# Substitutions in a nanobody designed against an acylphosphatase

The target was an acylphosphatase from a Vulcanimicrobiota bacterium: MRERRNVRIRGGVQGVFFRATVRRIASRYDVHGFVRNVGTDVVEIEAEGAAEVVNAFIADVLAHPPPGARIDDLRSEAVAVLRETGFCVKADLRMRAGE

The starting binder was a 126-residue nanobody (VHH): EVQLQASGGGLVQAGGSLRLSCAASGRTFGIVQMAWFRQAPGKEREFVTAIQWGSGTTSYTDSVKGRFTISRDNAKNTVYLEMNSLKPEDTAVYYCATFWRRYDPEKDITYIKRYWGQGTQVTVSS

Here is the predicted structure of the unmutated complex.
Amino acid sequence: MRERRNVRIRGGVQGVFFRATVRRIASRYDVHGFVRNVGTDVVEIEAEGAAEVVNAFIADVLAHPPPGARIDDLRSEAVAVLRETGFCVKADLRMRAGE
Amino acid sequence: EVQLQASGGGLVQAGGSLRLSCAASGRTFGIVQMAWFRQAPGKEREFVTAIQWGSGTTSYTDSVKGRFTISRDNAKNTVYLEMNSLKPEDTAVYYCATFWRRYDPEKDITYIKRYWGQGTQVTVSS
């Protein structure tokens, strides 16, 4: 069954080639979606595919962080399937300070 | 909750070996990864190695590849760090850490959080 998960990884995960690492890992799986930075300390991944494949992909990301990365926590939730193809790095999503 | 108890640290000469252990107790069924981190004086805590609880897949930071080996004893909920060819640069407090998973069925959200054990000192003399 096809599913899509939104995953947010918090920690020292920006400025350490984390998105590039996620993109490289994704190329070994039949997963579609994106990775991007959010704010100053989050990497967001959306991954769509067979449930077992999505789970294996995320586990691989947790197992092989790039040098210098620190993962403090992760939140994963199901989101609507979009039937996307490909896996890309998206532009950063800024969080407005002081709003 | 899960509790982590690290042990096996000590003083060793360069080129020597040590074996660290980390025993997990409490709600160990939530463990998805066990890992070792280290912190040298005046530096940030850094990743050393991890093992995935289910698959046994391992990963290592570049500076320890070929010298350190992480392993697991499933029966004892314990992970080990075999450290060989030790260098003065390996001197640090070594921390055992876990990723622990909780599922909220009301929201269909999975949370994974890192928990830390107490450190054990490793000192490598030249």
């Amino acid at each position: 069954m096809r599913e899509r998960r939104n995953v947010r990884i918090r920690g020292g995960v920006q400025g350490v080639f984390f998105r590039a690492t996620v993109r490289r890992i994704a190329s070994r799986y039949d997963v579609h979606g994106f990775v991007r930075n959010v704010g100053t300390d989050v990497v967001e991944i959306e991954a769509e595919g067979a449930a077992e494949v999505v789970n294996a992909f995320i586990a691989d990301v947790l197992a092989h962080p790039p040098p210098g990365a620190r993962i403090d926590d992760l939140r994963s939730e199901a989101v609507a399937v979009l039937r996307e193809t490909g896996f890309c790095v998206k532009a950063d999503l800024r969080m407005r300070a002081g709003e | 909750e899960v509790q982590l108890q690290a042990s096996g640290g000590g003083l060793v000469q360069a080129g020597g070996s040590l074996r660290l252990s980390c025993a997990a107790s409490g709600r160990t069924f939530g463990i998805v990864q066990m890992a070792w981190f280290r912190q040298a004086p005046g530096k940030e805590r850094e990743f050393v190695t991890a093992i995935q609880w289910g698959s046994g897949t391992t990963s290592y930071t570049d500076s320890v590849k070929g010298r350190f080996t992480i392993s697991r004893d499933n029966a004892k909920n314990t992970v080990y760090l075999e450290m060989n060819s030790l260098k003065p640069e390996d001197t640090a407090v070594y921390y055992c850490a876990t990723f622990w998973r909780r599922y909220d069925p009301e929201k269909d959200i999975t949370y994974i959080k890192r928990y830390w054990g107490q450190g054990t000192q490793v000192t490598v003399s030249s």

The site comprised a stretch of target β-strand from R70 to A78 and a neighbouring helix carrying L62 and A63. The nanobody's CDR3 lay along the strand, with T110, I112 and R114 pairing backbone to backbone with target S76, L74 and D72. Binder F99 and I112 covered hydrophobic side chains, while Q33 in CDR1 and Q52 and S59 in CDR2 met the helix.

Numbering is sequential along each chain and follows no antibody scheme. All structures and effects on binding here were computed, so they are plausible estimates rather than measurements.

## Step 1: F99Y and Y111F

With F99Y and Y111F in CDR3, the nanobody was predicted to bind more weakly than the start. F99 had rested against target L62 and I71, and Y111 against target R75, but the variant could not be placed reliably. A hydroxyl may have been unwelcome beside those aliphatic side chains, though either substitution could have been responsible.

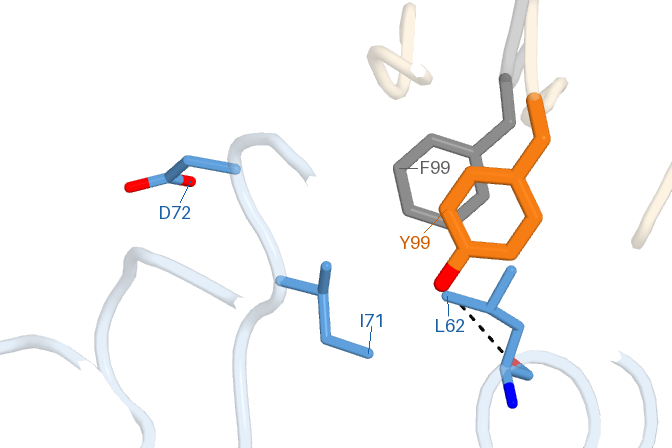
F99Y near target L62, I71 and D72, with the old side chain gray, the new one orange and target residues blue. Each close-up shows one of several predicted models, with close polar atoms joined by dashes; some don't hold up in repeat predictions, and the text doesn't count them.

## Step 2: F99W

F99W alone underperformed in silico, so the start remained the working design. The phenyl ring's packing against target L62 and I71 gave way to an uncertain binding mode. Since tryptophan is also aromatic and largely hydrophobic, its extra bulk was the likeliest problem.

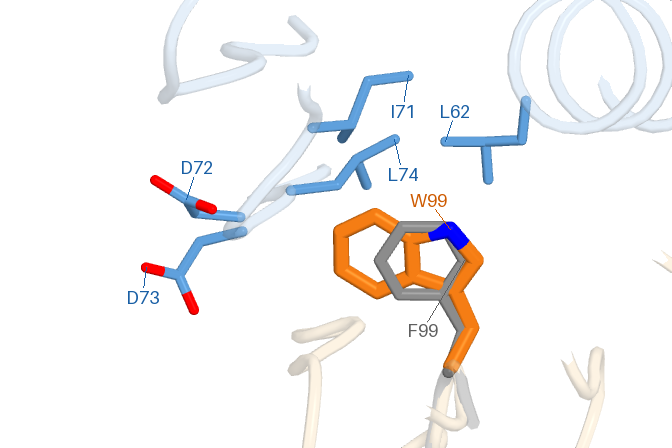
F99W beside target L62 and I71 to L74.

## Step 3: Q52M

Q52M in CDR2 was predicted to stabilize the complex and was carried forward. Glutamine had touched target A63, whereas methionine reached both A63 and A59 on the target helix. Alanine side chains offer an amide nothing to hydrogen-bond with, so a flexible nonpolar residue probably suited this surface better.

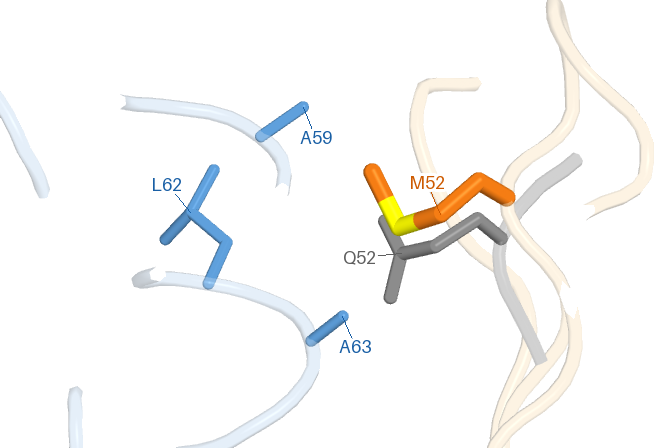
Q52M with target A59, L62 and A63.

## Step 4: I109Y

I109Y in CDR3 sent computed binding sharply down. Isoleucine had lain against target R75 and E77, whose hydrocarbon stems can support a modest aliphatic group. The tyrosine variant had no dependable placement, perhaps because the large ring did not fit alongside the strand.

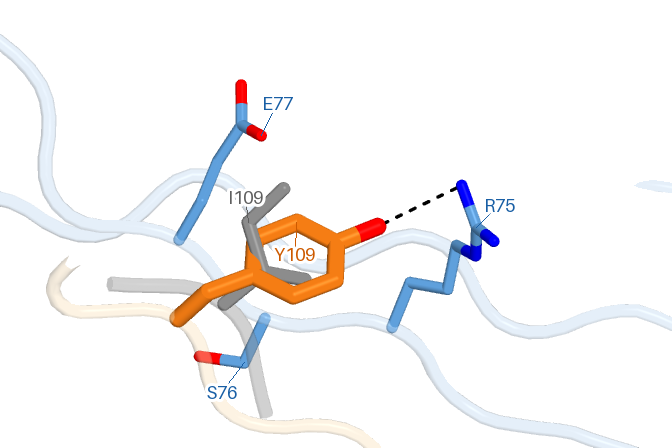
I109Y alongside target R75, S76 and E77.

## Step 5: Y111P

The CDR3 variant Y111P was expected to be a much weaker binder. Tyrosine had leaned on target R75, and with proline no convincing complex emerged. Besides removing the aromatic ring, proline restricts the backbone, and it may have distorted the strand pairing on either side.

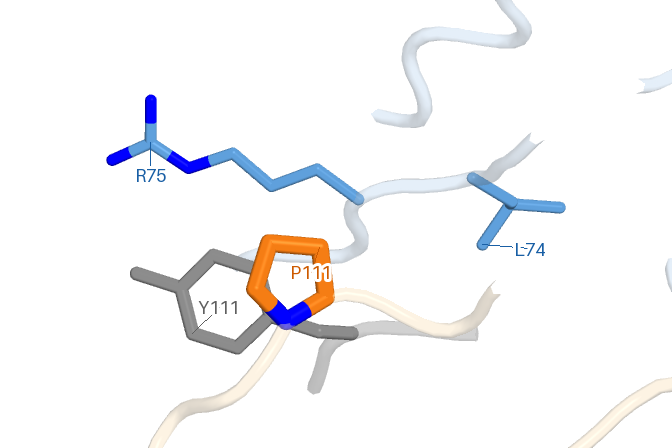
Y111P, overlaid on the earlier design's pose, with target L74 and R75.

## Step 6: S59Y, F99H and D108H

Combining S59Y in CDR2 with F99H and D108H in CDR3 was predicted to destabilize the complex severely. In the working design, binder S59 hydrogen-bonded to the backbone of target A63 and touched H64, F99 covered target L62 and I71, and D108 grazed target E77. The variant's orientation was unresolved. A polar histidine on the hydrophobic patch was one plausible cost, but it could not be separated from the other changes.

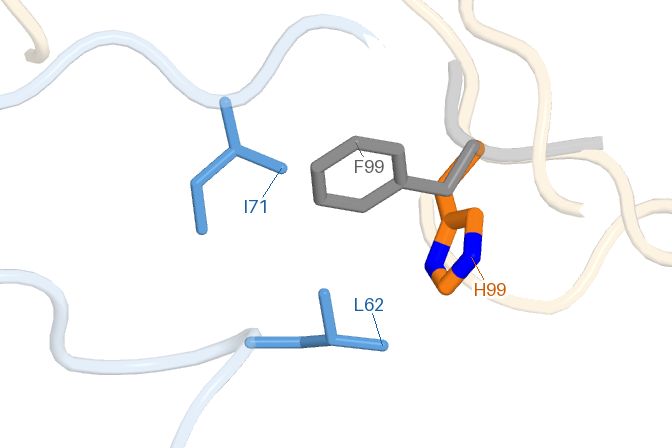
F99H, superposed on the earlier design's pose, near target L62 and I71.

## Step 7: S59T

S59T in CDR2 left computed binding essentially unchanged, and serine was retained. Threonine kept the contact with target H64 but lost the hydrogen bond to the A63 backbone. That bond may have contributed little, or the added methyl group may have compensated for it.

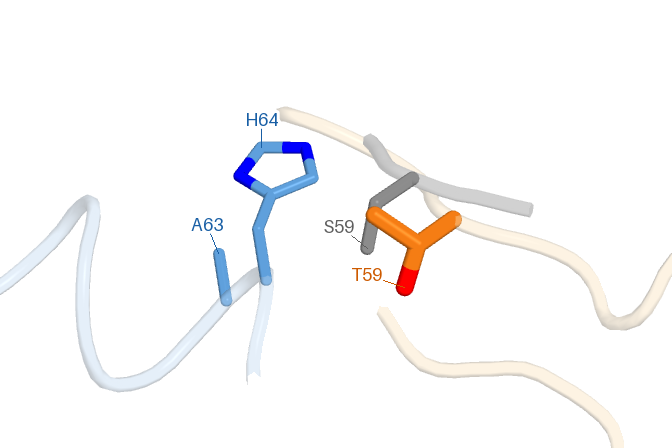
S59T next to target A63 and H64.

## Step 8: K113Y

With K113Y in CDR3, the design was predicted to bind far more weakly. Lysine had rested against target D73, and the tyrosine variant found no well-defined position. Target D72 and D73 form an acidic patch, which presumably favored a flexible cation over a neutral ring.

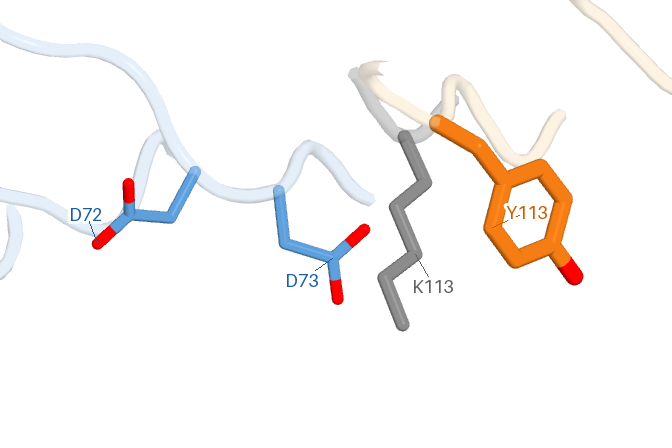
K113Y with target D72 and D73.

## Step 9: F99L and T110I

The CDR3 pair F99L and T110I outperformed the working design by a wide margin in silico, and both were kept. L99 only brushed target L62 and I71, where phenylalanine had packed, while I110 preserved the backbone hydrogen bond to target S76. Elsewhere, framework F37 gained contact with target R70, and binder R114 settled against target D72. Binder M52, S59 and I109 lost their packing with target A59, H64 and E77, respectively.

A smaller residue at 99 may have let the nanobody seat differently, and isoleucine kept threonine's strand-favoring β-branch while adding hydrophobic surface. Neither was tried alone, so the gain belonged to the pair.

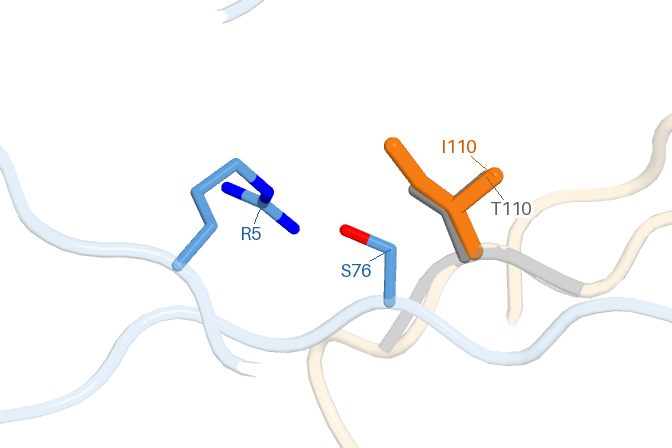
T110I near target R5 and S76.

## Step 10: I109V

The CDR3 variant I109V was predicted to bind about as tightly as the working design, which kept isoleucine. Both side chains lay against target R75, suggesting that the smaller branched residue supplied all the packing needed there.

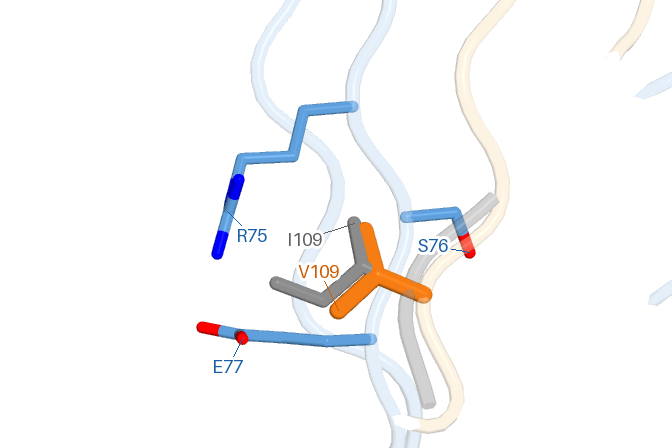
I109V beside target R75, S76 and E77.

## Step 11: T57R, I109A and I112L

When T57R in CDR2 was combined with I109A and I112L in CDR3, computed binding fell steeply. T57 had skimmed target A63 and H64, whereas arginine lay against H64 and P65. A109 touched target E77 in place of R75, and L112 kept isoleucine's backbone hydrogen bond and packing with target L74.

The whole nanobody also shifted. Its Q33 switched backbone partners from target L62 to I71, its M52 moved from target A63 to P65, and its F47 replaced F37 against target R70. This rearrangement may have been the cost, but it could not be traced to one substitution.

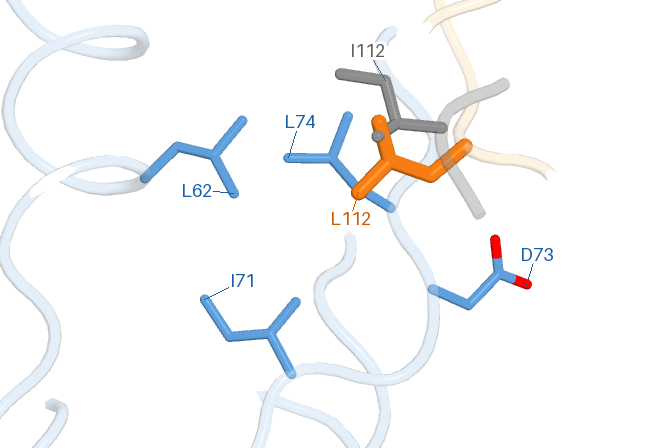
I112L among target L62, I71, D73 and L74.

## Step 12: Q33Y and I112M

Q33Y in CDR1 together with I112M in CDR3 gave what was expected to be a far weaker binder. Q33 had hydrogen-bonded to the backbone of target L62, and I112 had both paired with and packed against target L74. The new contacts were too uncertain to interpret. Tyrosine may have crowded the helix, or methionine may have supported the strand less well than a β-branched residue.

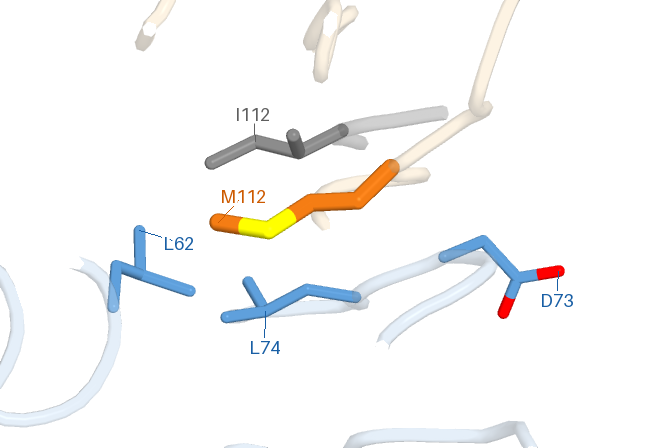
I112M, laid onto the earlier design's pose, with target L62, D73 and L74.

## Step 13: F29S, G54R and K113R

With F29S in CDR1, G54R in CDR2 and K113R in CDR3, computed binding went up, and all three entered the working design. Positions 29 and 54 made no persistent target contact before or after, and R113, like the lysine it replaced, only grazed target D72 and D73. The contacts did not explain the gain.

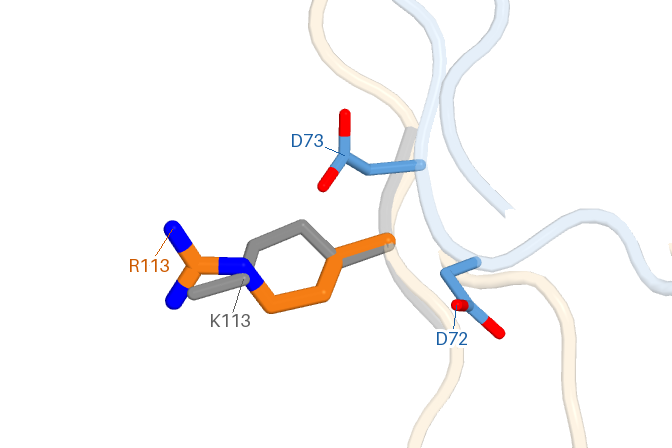
K113R close to target D72 and D73.

## Step 14: L99W and I110L

L99W and I110L in CDR3 underperformed heavily in silico. L99 had lightly touched target L62 and I71, and I110 had paired with target S76, but the variant yielded no trustworthy arrangement. Excess bulk at 99 would agree with step 2, although losing the β-branch at 110 may also have mattered.

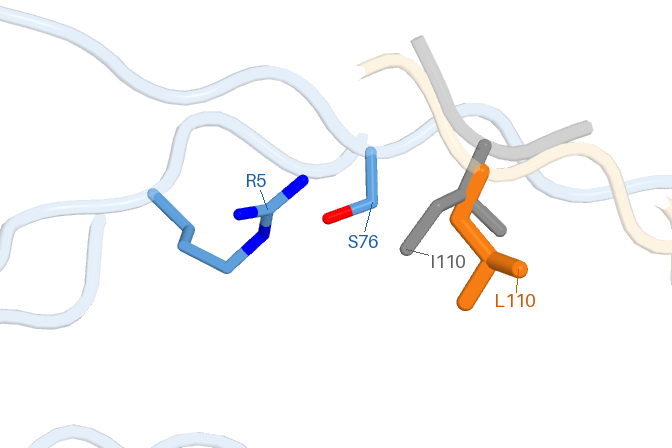
I110L with target R5 and S76.

## Step 15: R101E

The CDR3 charge reversal R101E was predicted to destabilize the complex greatly. Neither residue contacted the target consistently, and binder D108 even gained a salt bridge and a backbone hydrogen bond with target R5, plus packing against target A78. These contacts did not account for the loss. An altered loop conformation or longer-range electrostatics might have been involved.

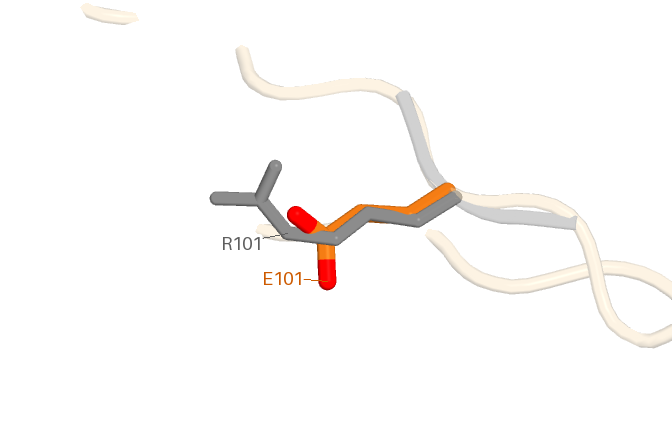
R101E, with no target residue near enough to be drawn.

## Step 16: L99P, Y111V and R113K

A variant carrying L99P, Y111V and R113K in CDR3 was predicted to bind much more weakly. Y111 had lain against target R75, while L99 had brushed target L62 and I71, and R113 target D72 and D73. No clear binding mode remained. Lysine had served at 113 in earlier working designs, so the proline or the lost aromatic ring seemed the likelier cause.

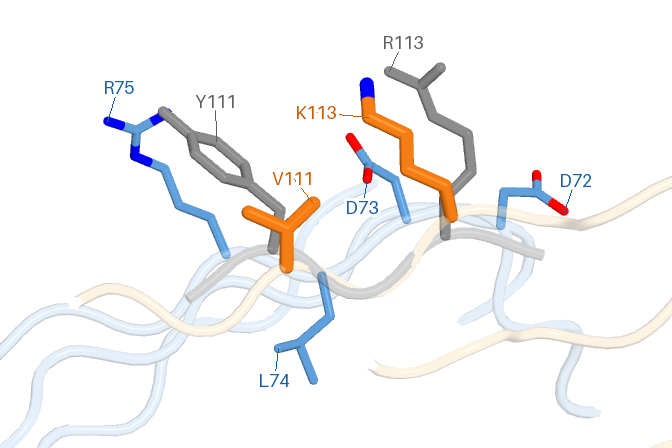
Y111V and R113K along target D72 to R75.

## Step 17: M52D, T58N and I112H

M52D and T58N in CDR2, with I112H in CDR3, lowered computed binding drastically. By then M52 sat against target L62 and A63, T58 skimmed target H64, and I112 paired with and covered target L74. The variant could not be positioned with any certainty. Aspartate and histidine both put polar groups against nonpolar surface, a probable penalty, though their separate effects were unknown.

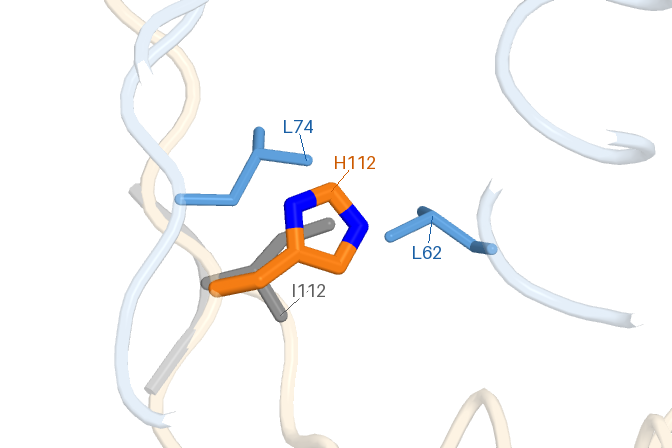
I112H near target L62 and L74.

## The resulting design

The best design was the one from step 13: EVQLQASGGGLVQAGGSLRLSCAASGRTSGIVQMAWFRQAPGKEREFVTAIMWRSGTTSYTDSVKGRFTISRDNAKNTVYLEMNSLKPEDTAVYYCATLWRRYDPEKDIIYIRRYWGQGTQVTVSS

It carried F29S, Q52M, G54R, F99L, T110I and K113R. Its interface was modelled with confidence, and it was predicted to bind far more tightly than the start.

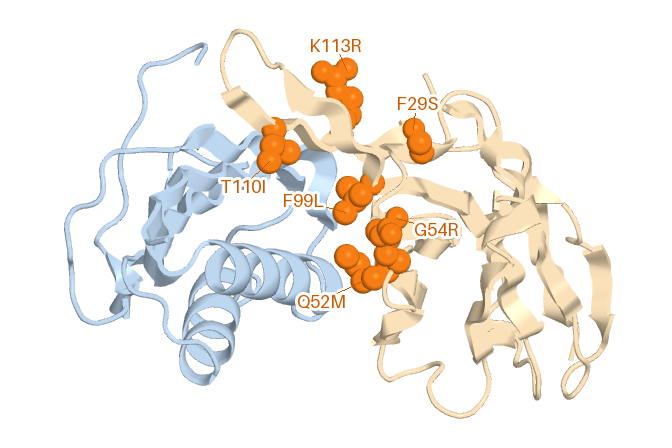
The whole final complex, with the target pale blue, the binder pale orange and side chains that differ from the start as orange spheres.

## What this target wants from a binder

The predictions favored a CDR3 that extended the target's sheet, with binder positions 110, 112 and 114 pairing with target S76, L74 and D72. Along that segment, the preferred design had isoleucine at 110 and 112, though neither position was varied alone. It placed Y111 and a compact branched residue at 109, where isoleucine and valine were equivalent, against target R75, and a cation at 113 near target D72 and D73.

Toward the helix, the predictions favored nonpolar methionine at binder position 52 and, together with I110, a modest leucine at 99. Binder Q33 and S59 supplied hydrogen bonds to the helix backbone, although threonine did as well at 59 without one. Framework F37 and W116 provided aromatic surface against target R70.

The single substitutions argued against tryptophan at 99, tyrosine at 109 or 113, proline at 111, and charge reversal at 101, even though that position lacked a steady target contact. Less directly, the combined substitutions argued against polar side chains at binder positions 52, 99 and 112, which faced the nonpolar surface of target L62, A63, I71 and L74.